# Designing a minibinder against acylphosphatase

The binder covers a patch made of one helix face, neighbouring loops and nearby strand residues on an acylphosphatase from unclassified Bacteroidales. All structures and outcomes here are model predictions, and none comes from an experiment.

Target sequence, possibly one domain of the protein: MKENLEIIVSGRVQGVGYRYFAQLKASDHQISGFVRNLPSGEVMVVAEGEQPDLETFLDHLKNGPTRAVVSKVTVSRSPFTGNWTGFSVKY

Starting binder, a 93-residue minibinder: HRKSQERYRKIFEAELDEIVKELAPNLSEDVAADIAYALAPVAAVKQLLKESSDEEERRRLRRRFKHAVRMARDYIAKQGSPSAMALLEEVAR

Backbone model:
Amino acid sequence: MKENLEIIVSGRVQGVGYRYFAQLKASDHQISGFVRNLPSGEVMVVAEGEQPDLETFLDHLKNGPTRAVVSKVTVSRSPFTGNWTGFSVKY
Amino acid sequence: HRKSQERYRKIFEAELDEIVKELAPNLSEDVAADIAYALAPVAAVKQLLKESSDEEERRRLRRRFKHAVRMARDYIAKQGSPSAMALLEEVAR
């Protein structure tokens, strides 16, 4: 079963390579969608894929790259859309 | 194994700082950080190769090096940054 997740990552998560990290892990787990920095200092991730792959991907996002300090991850779930054919970094 | 991982992390952190400093005049800090995370593994594995005399370890490091270069090249090509691509070619040399 495929899902759509909207994910907000809070903490020391910008300027630490988080977007590249997210793209790398998404590619590893067949996740489509995108990642972008928010003006709030948070990182937003939209992710679509199979539910088991999404849970593994979420675990990676909770850890982040080595210089990140992830303090909070908020997840909103919705039906799969099929709107993306890969995972991109948006600016 | 543990000593090699600790050495890798030390080199990675130093290279990350150097690469960000090299890129910062031409890129925003956020973009420079993303690209530096792609490039630092290339530099770190290359340095470990210079330090290794064990052929099994060298074989593993060569595979890791090729993978790191491929990942960095793909990412940087999507960014369209000639300066970052030039740095990749320099580091990978």
């Amino acid at each position: 079963m495929k899902e759509n997740l909207e994910i907000i990552v809070s903490g020391r998560v910008q300027g630490v390579g988080y977007r590249y990290f997210a793209q790398l892990k998404a590619s590893d787990h067949q996740i489509s969608g995108f990642v972008r920095n928010l003006p709030s200092g948070e990182v937003m991730v939209v992710a679509e894929g199979e539910q088991p792959d999404l849970e593994t991907f979420l675990d990676h996002l909770k850890n982040g790259p080595t210089r990140a300090v992830v303090s909070k991850v908020t997840v909103s779930r919705s039906p799969f859309t099929g709107n993306w054919t890969g995972f991109s970094v948006k600016y | 194994h543990r000593k090699s991982q600790e050495r890798y992390r030390k080199i990675f952190e130093a290279e990350l700082d150097e690469i960000v400093k090299e890129l910062a005049p031409n890129l925003s800090e956020d973009v420079a950080a993303d690209i530096a995370y792609a490039l630092a593994p290339v530099a770190a594995v290359k340095q470990l190769l210079k330090e290794s005399s064990d052929e099994e370890e060298r074989r593993r490091l060569r595979r890791r090096f090729k993978h790191a270069v491929r990942m960095a090249r793909d990412y940087i090509a999507k960014q369209g940054s000639p300066s970052a691509m030039a740095l990749l070619e320099e580091v990978a040399r």

At the start, binder helix 1 lies beside target Arg67, helix 2 crosses the target's Gly15 loop, Arg19 and Tyr20, and helix 3 reaches toward target Leu24. Each design makes one replacement in the parent sequence, meaning the best binder so far, and is compared with it.

## The Arg67 loop and Arg19

What does Y37Q do? Binder Tyr37 rests against target Val16, Gly17, Pro65 and Arg67, and hydrogen-bonds to Thr66 and the Arg67 backbone.

Result: Computed binding goes down, and the model cannot place the binder reliably. Glutamine can form hydrogen bonds, but probably cannot span these loops as a broad ring does. Tyr37 stays.

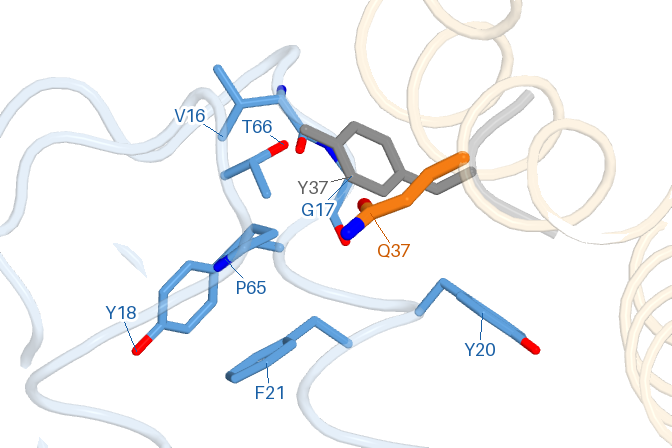
Y37Q near target Val16, Pro65 and Thr66, with the old side chain gray, the new one orange and target residues blue. Throughout, dashed lines are the polar contacts of just the one model drawn; the description keeps to bonds found in a majority of the models.

How does D34N fare? Binder Asp34 sits against target Arg19 and Tyr20, forming a salt bridge with the arginine.

Result: The replacement is predicted to diminish binding and leaves the pose uncertain. Asparagine keeps the size but removes the charge, suggesting that the salt bridge matters. Asp34 stays.

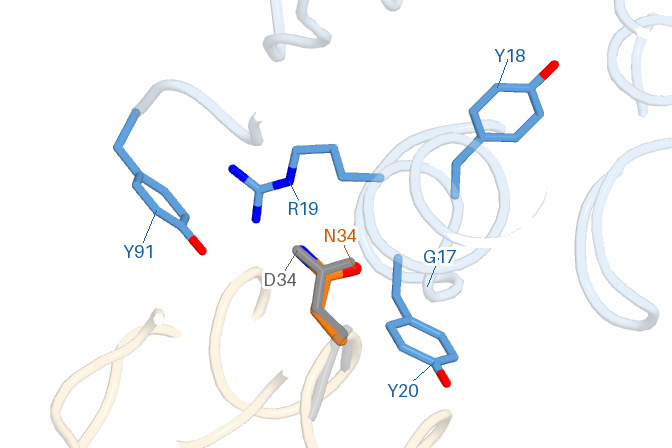
D34N beside target Arg19 and Tyr20.

What follows from E13R? Binder Glu13 forms a salt bridge with target Arg67 and hydrogen-bonds to it through its own backbone.

Result: Computed binding goes down, with no dependable pose. A positive charge facing Arg67 may be repelled, so Glu13 is kept.

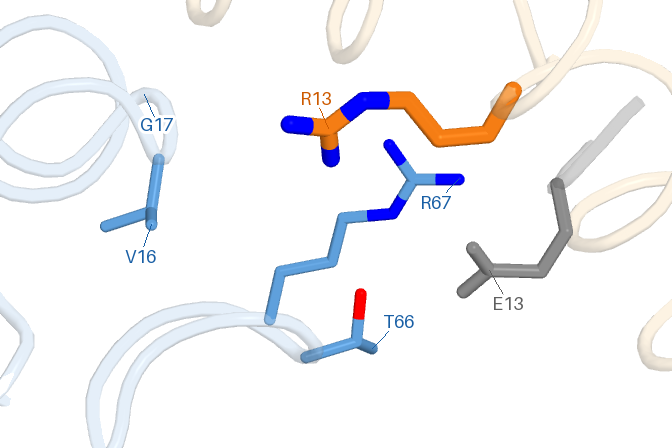
E13R near target Thr66 and Arg67.

## Leu24 and the Gly15 loop

What happens with A68L? Binder Ala68, in helix 3, makes no lasting contact with the target.

Result: The replacement is predicted to boost binding and enters the parent sequence. Leu68 reaches target Leu24, probably burying hydrophobic surface that alanine cannot cover. Binder Arg64 gains a salt bridge to target Asp28, binder His67 a hydrogen bond to target Ser27, and binder Met71 a contact with target Gln23. Binder Tyr75 and Gln79 stop packing against target Gln23 and Tyr91, respectively.

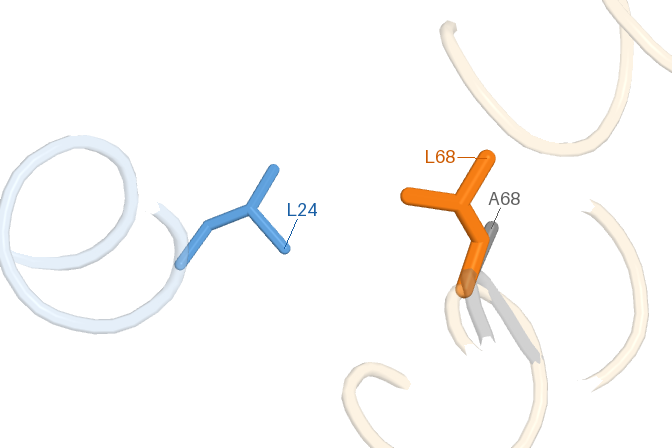
A68L opposite target Leu24.

What is the effect of A33Q? Binder Ala33 lies against target Gly15 and Val16.

Result: Computed binding goes down, and Ala33 stays. Gln33 only grazes target Gly15 and Arg67, while binder Asp34 loses its packing against target Arg19 and Tyr20. The longer side chain seems to hinder helix 2's close approach.

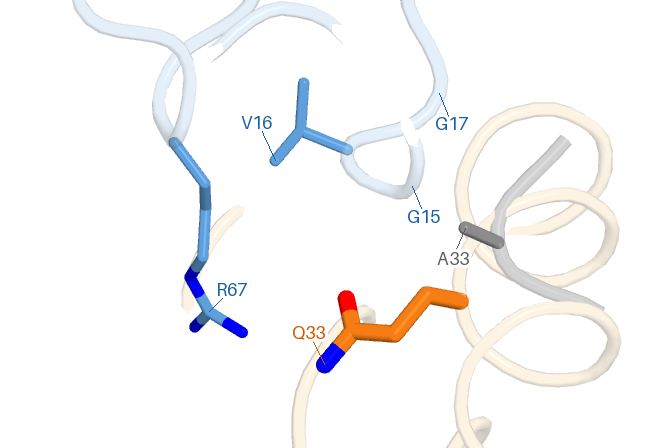
A33Q beside target Gly15, Val16, Gly17 and Arg67.

How does L68G compare? Binder Leu68 touches target Leu24.

Result: Computed binding goes down and the binder's placement becomes unreliable. Glycine offers no side chain for the hydrophobic contact and may also loosen helix 3. Leu68 stays.

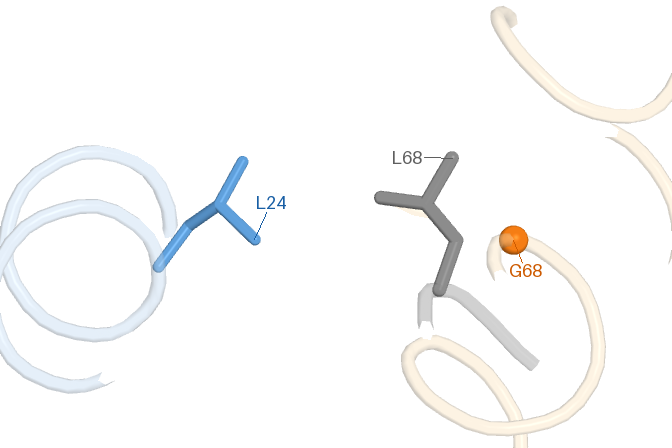
L68G opposite target Leu24.

## Helix 1 and the loop after it

What does L16Y bring? Binder Leu16 leans against target Arg67.

Result: Computed binding goes up, and Tyr16 joins the parent sequence. It also lies against Arg67, where an aromatic ring may suit the flat, positive guanidinium group. Binder Tyr37 gains contact with target Phe21 but loses Val16 and its hydrogen bond to the Arg67 backbone. The backbone of binder Ala72 now hydrogen-bonds to target Tyr20, while binder His67 releases target Ser27.

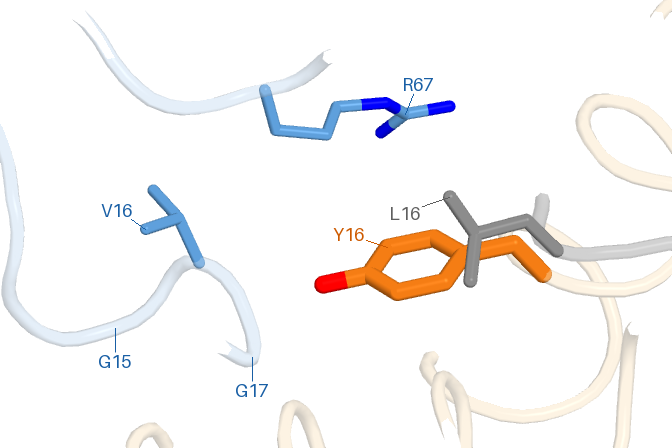
L16Y near target Arg67 and the Gly15 loop.

What comes of N26S? Binder Asn26 sits in a loop and has no persistent target contact.

Result: Computed binding is about the same, so Asn26 remains. Ser26 also stays clear of the target, and binder Tyr37 loses contact with target Gly17. Either small polar residue appears acceptable here.

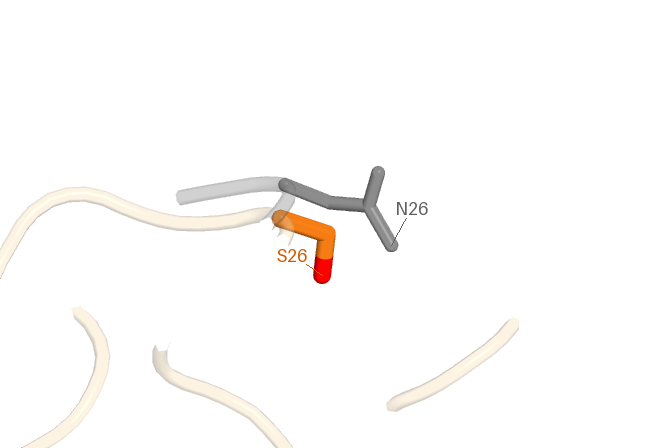
N26S, with no target residue close enough to be drawn.

What does F12K do? Binder Phe12 only brushes target Thr66.

Result: The replacement is predicted to diminish binding sharply, and Phe12 stays. Lys12 makes no lasting target contact. Binder Glu13 loses a hydrogen bond to target Thr66, and binder Asp34 and Leu68 slip from target Tyr20 and Leu24, respectively. Such scattered losses suggest that the ring supports the binder's own shape.

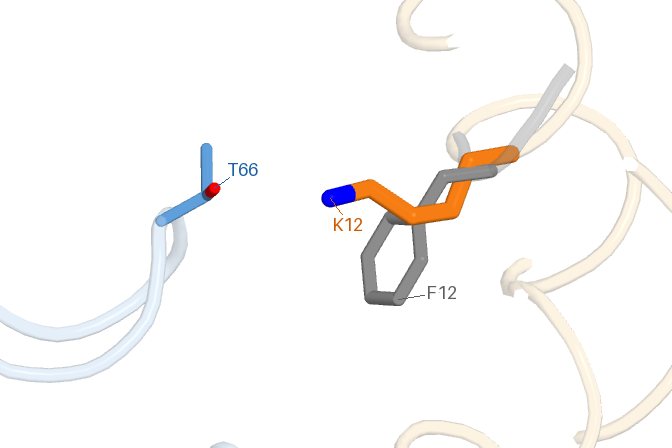
F12K near target Thr66.

## Asn37 and the target's helix face

How does D30Q fare? Binder Asp30 hydrogen-bonds to target Asn37 and the backbone of Gly15.

Result: Computed binding goes down steeply, so Asp30 is retained. Gln30 keeps the bond to Asn37 but trades Gly15 for Gln14, and binder Asp34 loses its packing against target Tyr20. Acylphosphatases use this loop to hold phosphate, so a short, negative side chain may suit it better than a longer, neutral one.

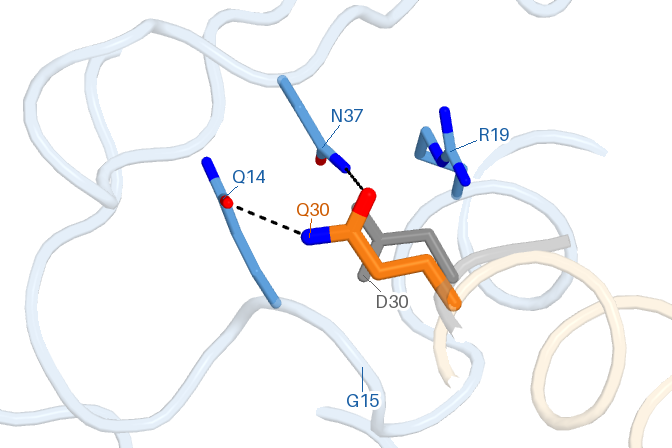
D30Q among target Gln14, Gly15, Arg19 and Asn37.

What happens with A38Q? Binder Ala38 sits against target Tyr20.

Result: Computed binding goes down by a large margin, and no trustworthy pose emerges. There is probably too little room for glutamine beside the tyrosine ring. Ala38 stays.

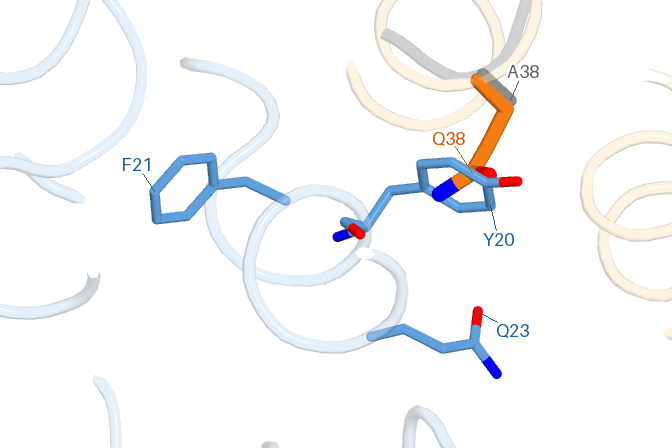
A38Q near target Tyr20, Phe21 and Gln23.

What follows from M71W? Binder Met71 lies across target Gln23, Leu24 and Ser27.

Result: The replacement is predicted to diminish binding greatly, and Met71 stays. Trp71 touches Leu24 and Ser27 but not Gln23. Binder Leu68 leaves target Leu24, while target Tyr20 loses its packing with binder Asp34 and its hydrogen bond to binder Ala72. The bulky, rigid ring may wedge the surfaces apart.

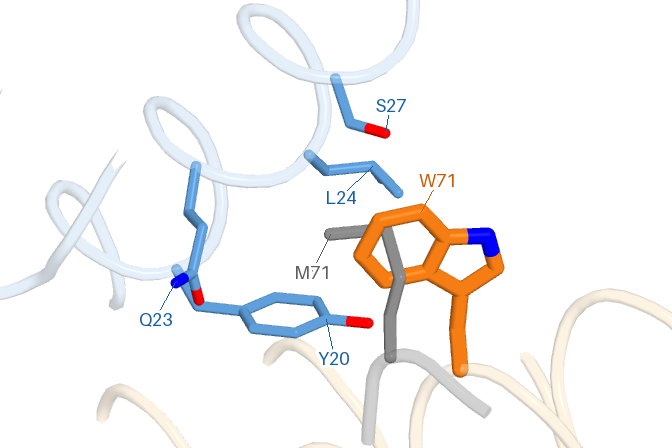
M71W beside target Tyr20, Gln23, Leu24 and Ser27.

## Along binder helices 1 and 2

What is the effect of F12L? Binder Phe12 makes only glancing contact with target Thr66.

Result: Computed binding goes down sharply, with the pose left in doubt. Since leucine and lysine both fare poorly, hydrophobicity alone seems insufficient, and the ring's size or shape may matter. Phe12 stays.

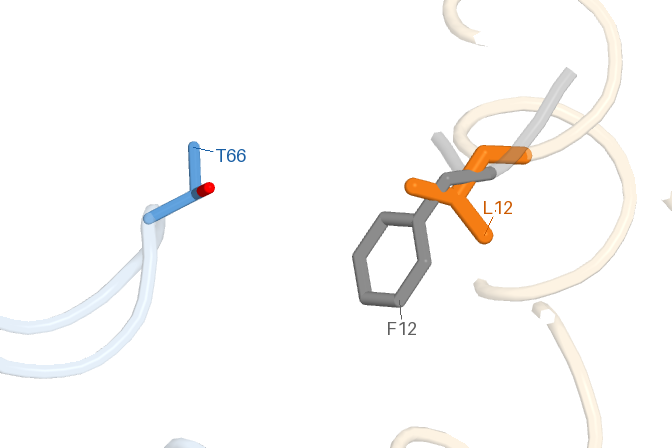
F12L near target Thr66.

How does D34H compare? Binder Asp34 pairs with target Arg19 and rests against Tyr20.

Result: The replacement is predicted to diminish binding severely, and the model finds no convincing placement. Histidine is bulkier and, like asparagine, lacks the negative charge that Arg19 seems to favor. Asp34 stays.

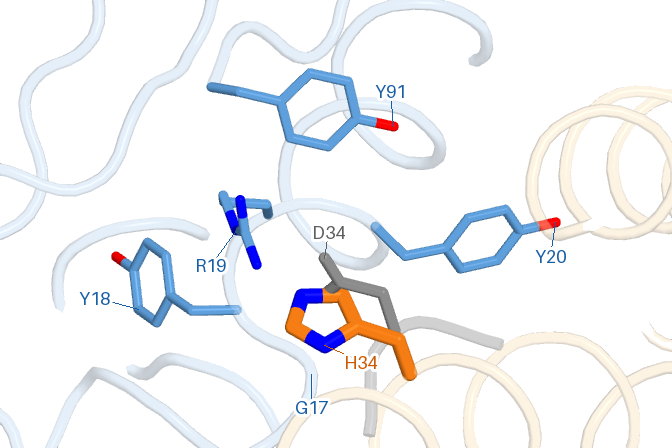
D34H beside target Arg19 and Tyr20.

What does V20L do? Binder Val20, in helix 1, has no regular contact with the target.

Result: Computed binding goes up, and Leu20 is carried forward. It makes no lasting target contact either. Binder His67 regains its hydrogen bond to target Ser27, and binder Tyr37 loses contact with target Gly17. These shifts do not clearly explain the gain, though leucine generally suits helices better than valine does.

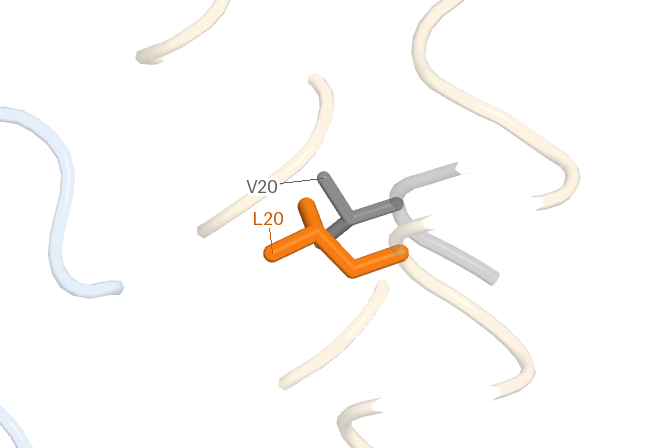
V20L, with no target residue close enough to be drawn.

What comes of D34T? Binder Asp34 touches target Arg19 and Tyr20, with a salt bridge to the former and a hydrogen bond to the latter's backbone.

Result: Computed binding goes down steeply, and Asp34 stays. Thr34 retains only the packing against Tyr20. Binder Glu13 loses its bonds to target Thr66 and Arg67, and binder Asp30 now touches target Gly15 without hydrogen-bonding to it. New contacts, from binder Tyr16 to target Thr66 and a salt bridge from binder Glu29 to target Arg12, do not compensate. Losing the carboxylate is again the likely cause.

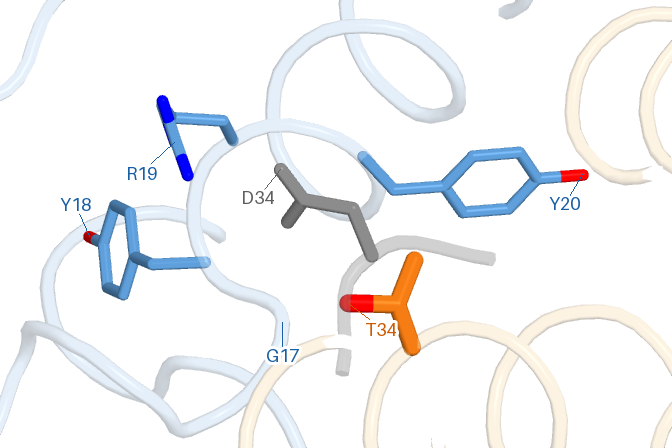
D34T beside target Arg19 and Tyr20.

What happens with P41A? Binder Pro41 lies within helix 2, without persistent target contact.

Result: The replacement is predicted to boost binding and enters the parent sequence. Ala41 adds no lasting target contact, and binder Glu13 loses its hydrogen bond to target Thr66 and its salt bridge to Arg67. The contacts do not explain the gain; restoring a backbone NH may steady helix 2.

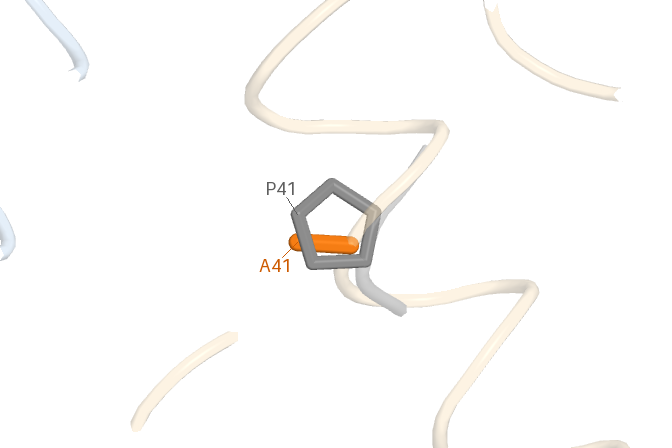
P41A, with no target residue close enough to be drawn.

## Leu24 and Asp28

How does L68Y fare? Binder Leu68 rests against target Leu24.

Result: Computed binding goes down, so Leu68 stays. Tyr68 still touches Leu24, but binder Arg64 loses its salt bridge to target Asp28. Alanine and glycine appear too small here, and tyrosine may be too large.

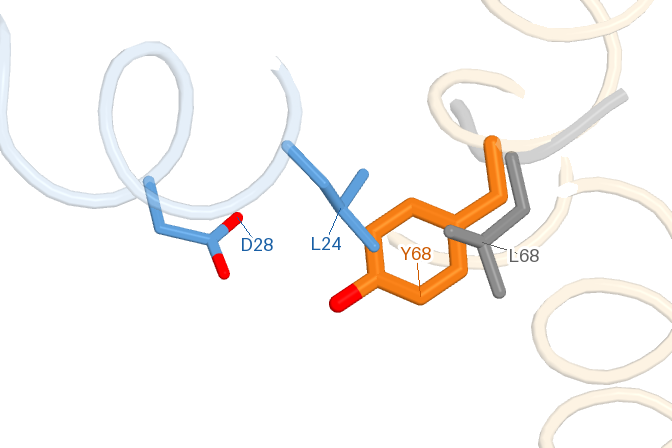
L68Y near target Leu24 and Asp28.

## The whole interface

The best design combines A68L, L16Y, V20L and P41A. Its predicted binding is far better than that of the start, and its interface is modelled with confidence.

Final sequence: HRKSQERYRKIFEAEYDEILKELAPNLSEDVAADIAYALAAVAAVKQLLKESSDEEERRRLRRRFKHLVRMARDYIAKQGSPSAMALLEEVAR

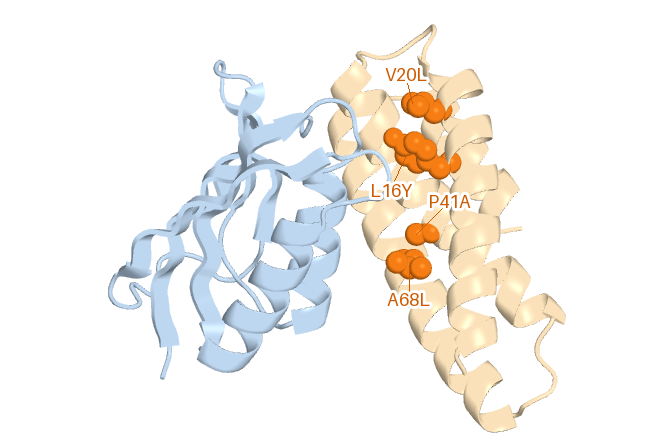
The final complex, with the target pale blue, the binder pale orange and side chains that differ from the start as orange spheres.

The predictions favor short acidic residues on binder helix 2: Asp30 for target Gly15 and Asn37, and Asp34 for target Arg19 and the Tyr20 backbone. Binder Ala33 and Ala38 fit closely against the target's Gly15 loop and Tyr20, respectively, while the ring of binder Tyr37 covers target Tyr20, Phe21 and Pro65.

Around target Arg67, they favor the ring of binder Tyr16, with binder Asp17 supplying a salt bridge. Target Leu24 is best met by moderately sized hydrophobic residues, binder Leu68 and Met71, flanked by polar links from binder Arg64 and His67 to target Asp28 and Ser27. Binder Phe12, Leu20 and Ala41 are also preferred, probably because they support the fold.

The changes to avoid in the binder, according to these predictions, are losing the charge at 30 or 34, placing arginine at 13, removing the ring at 12 or 37, stripping the side chain from 68, and adding bulk at 33, 38, 68 or 71.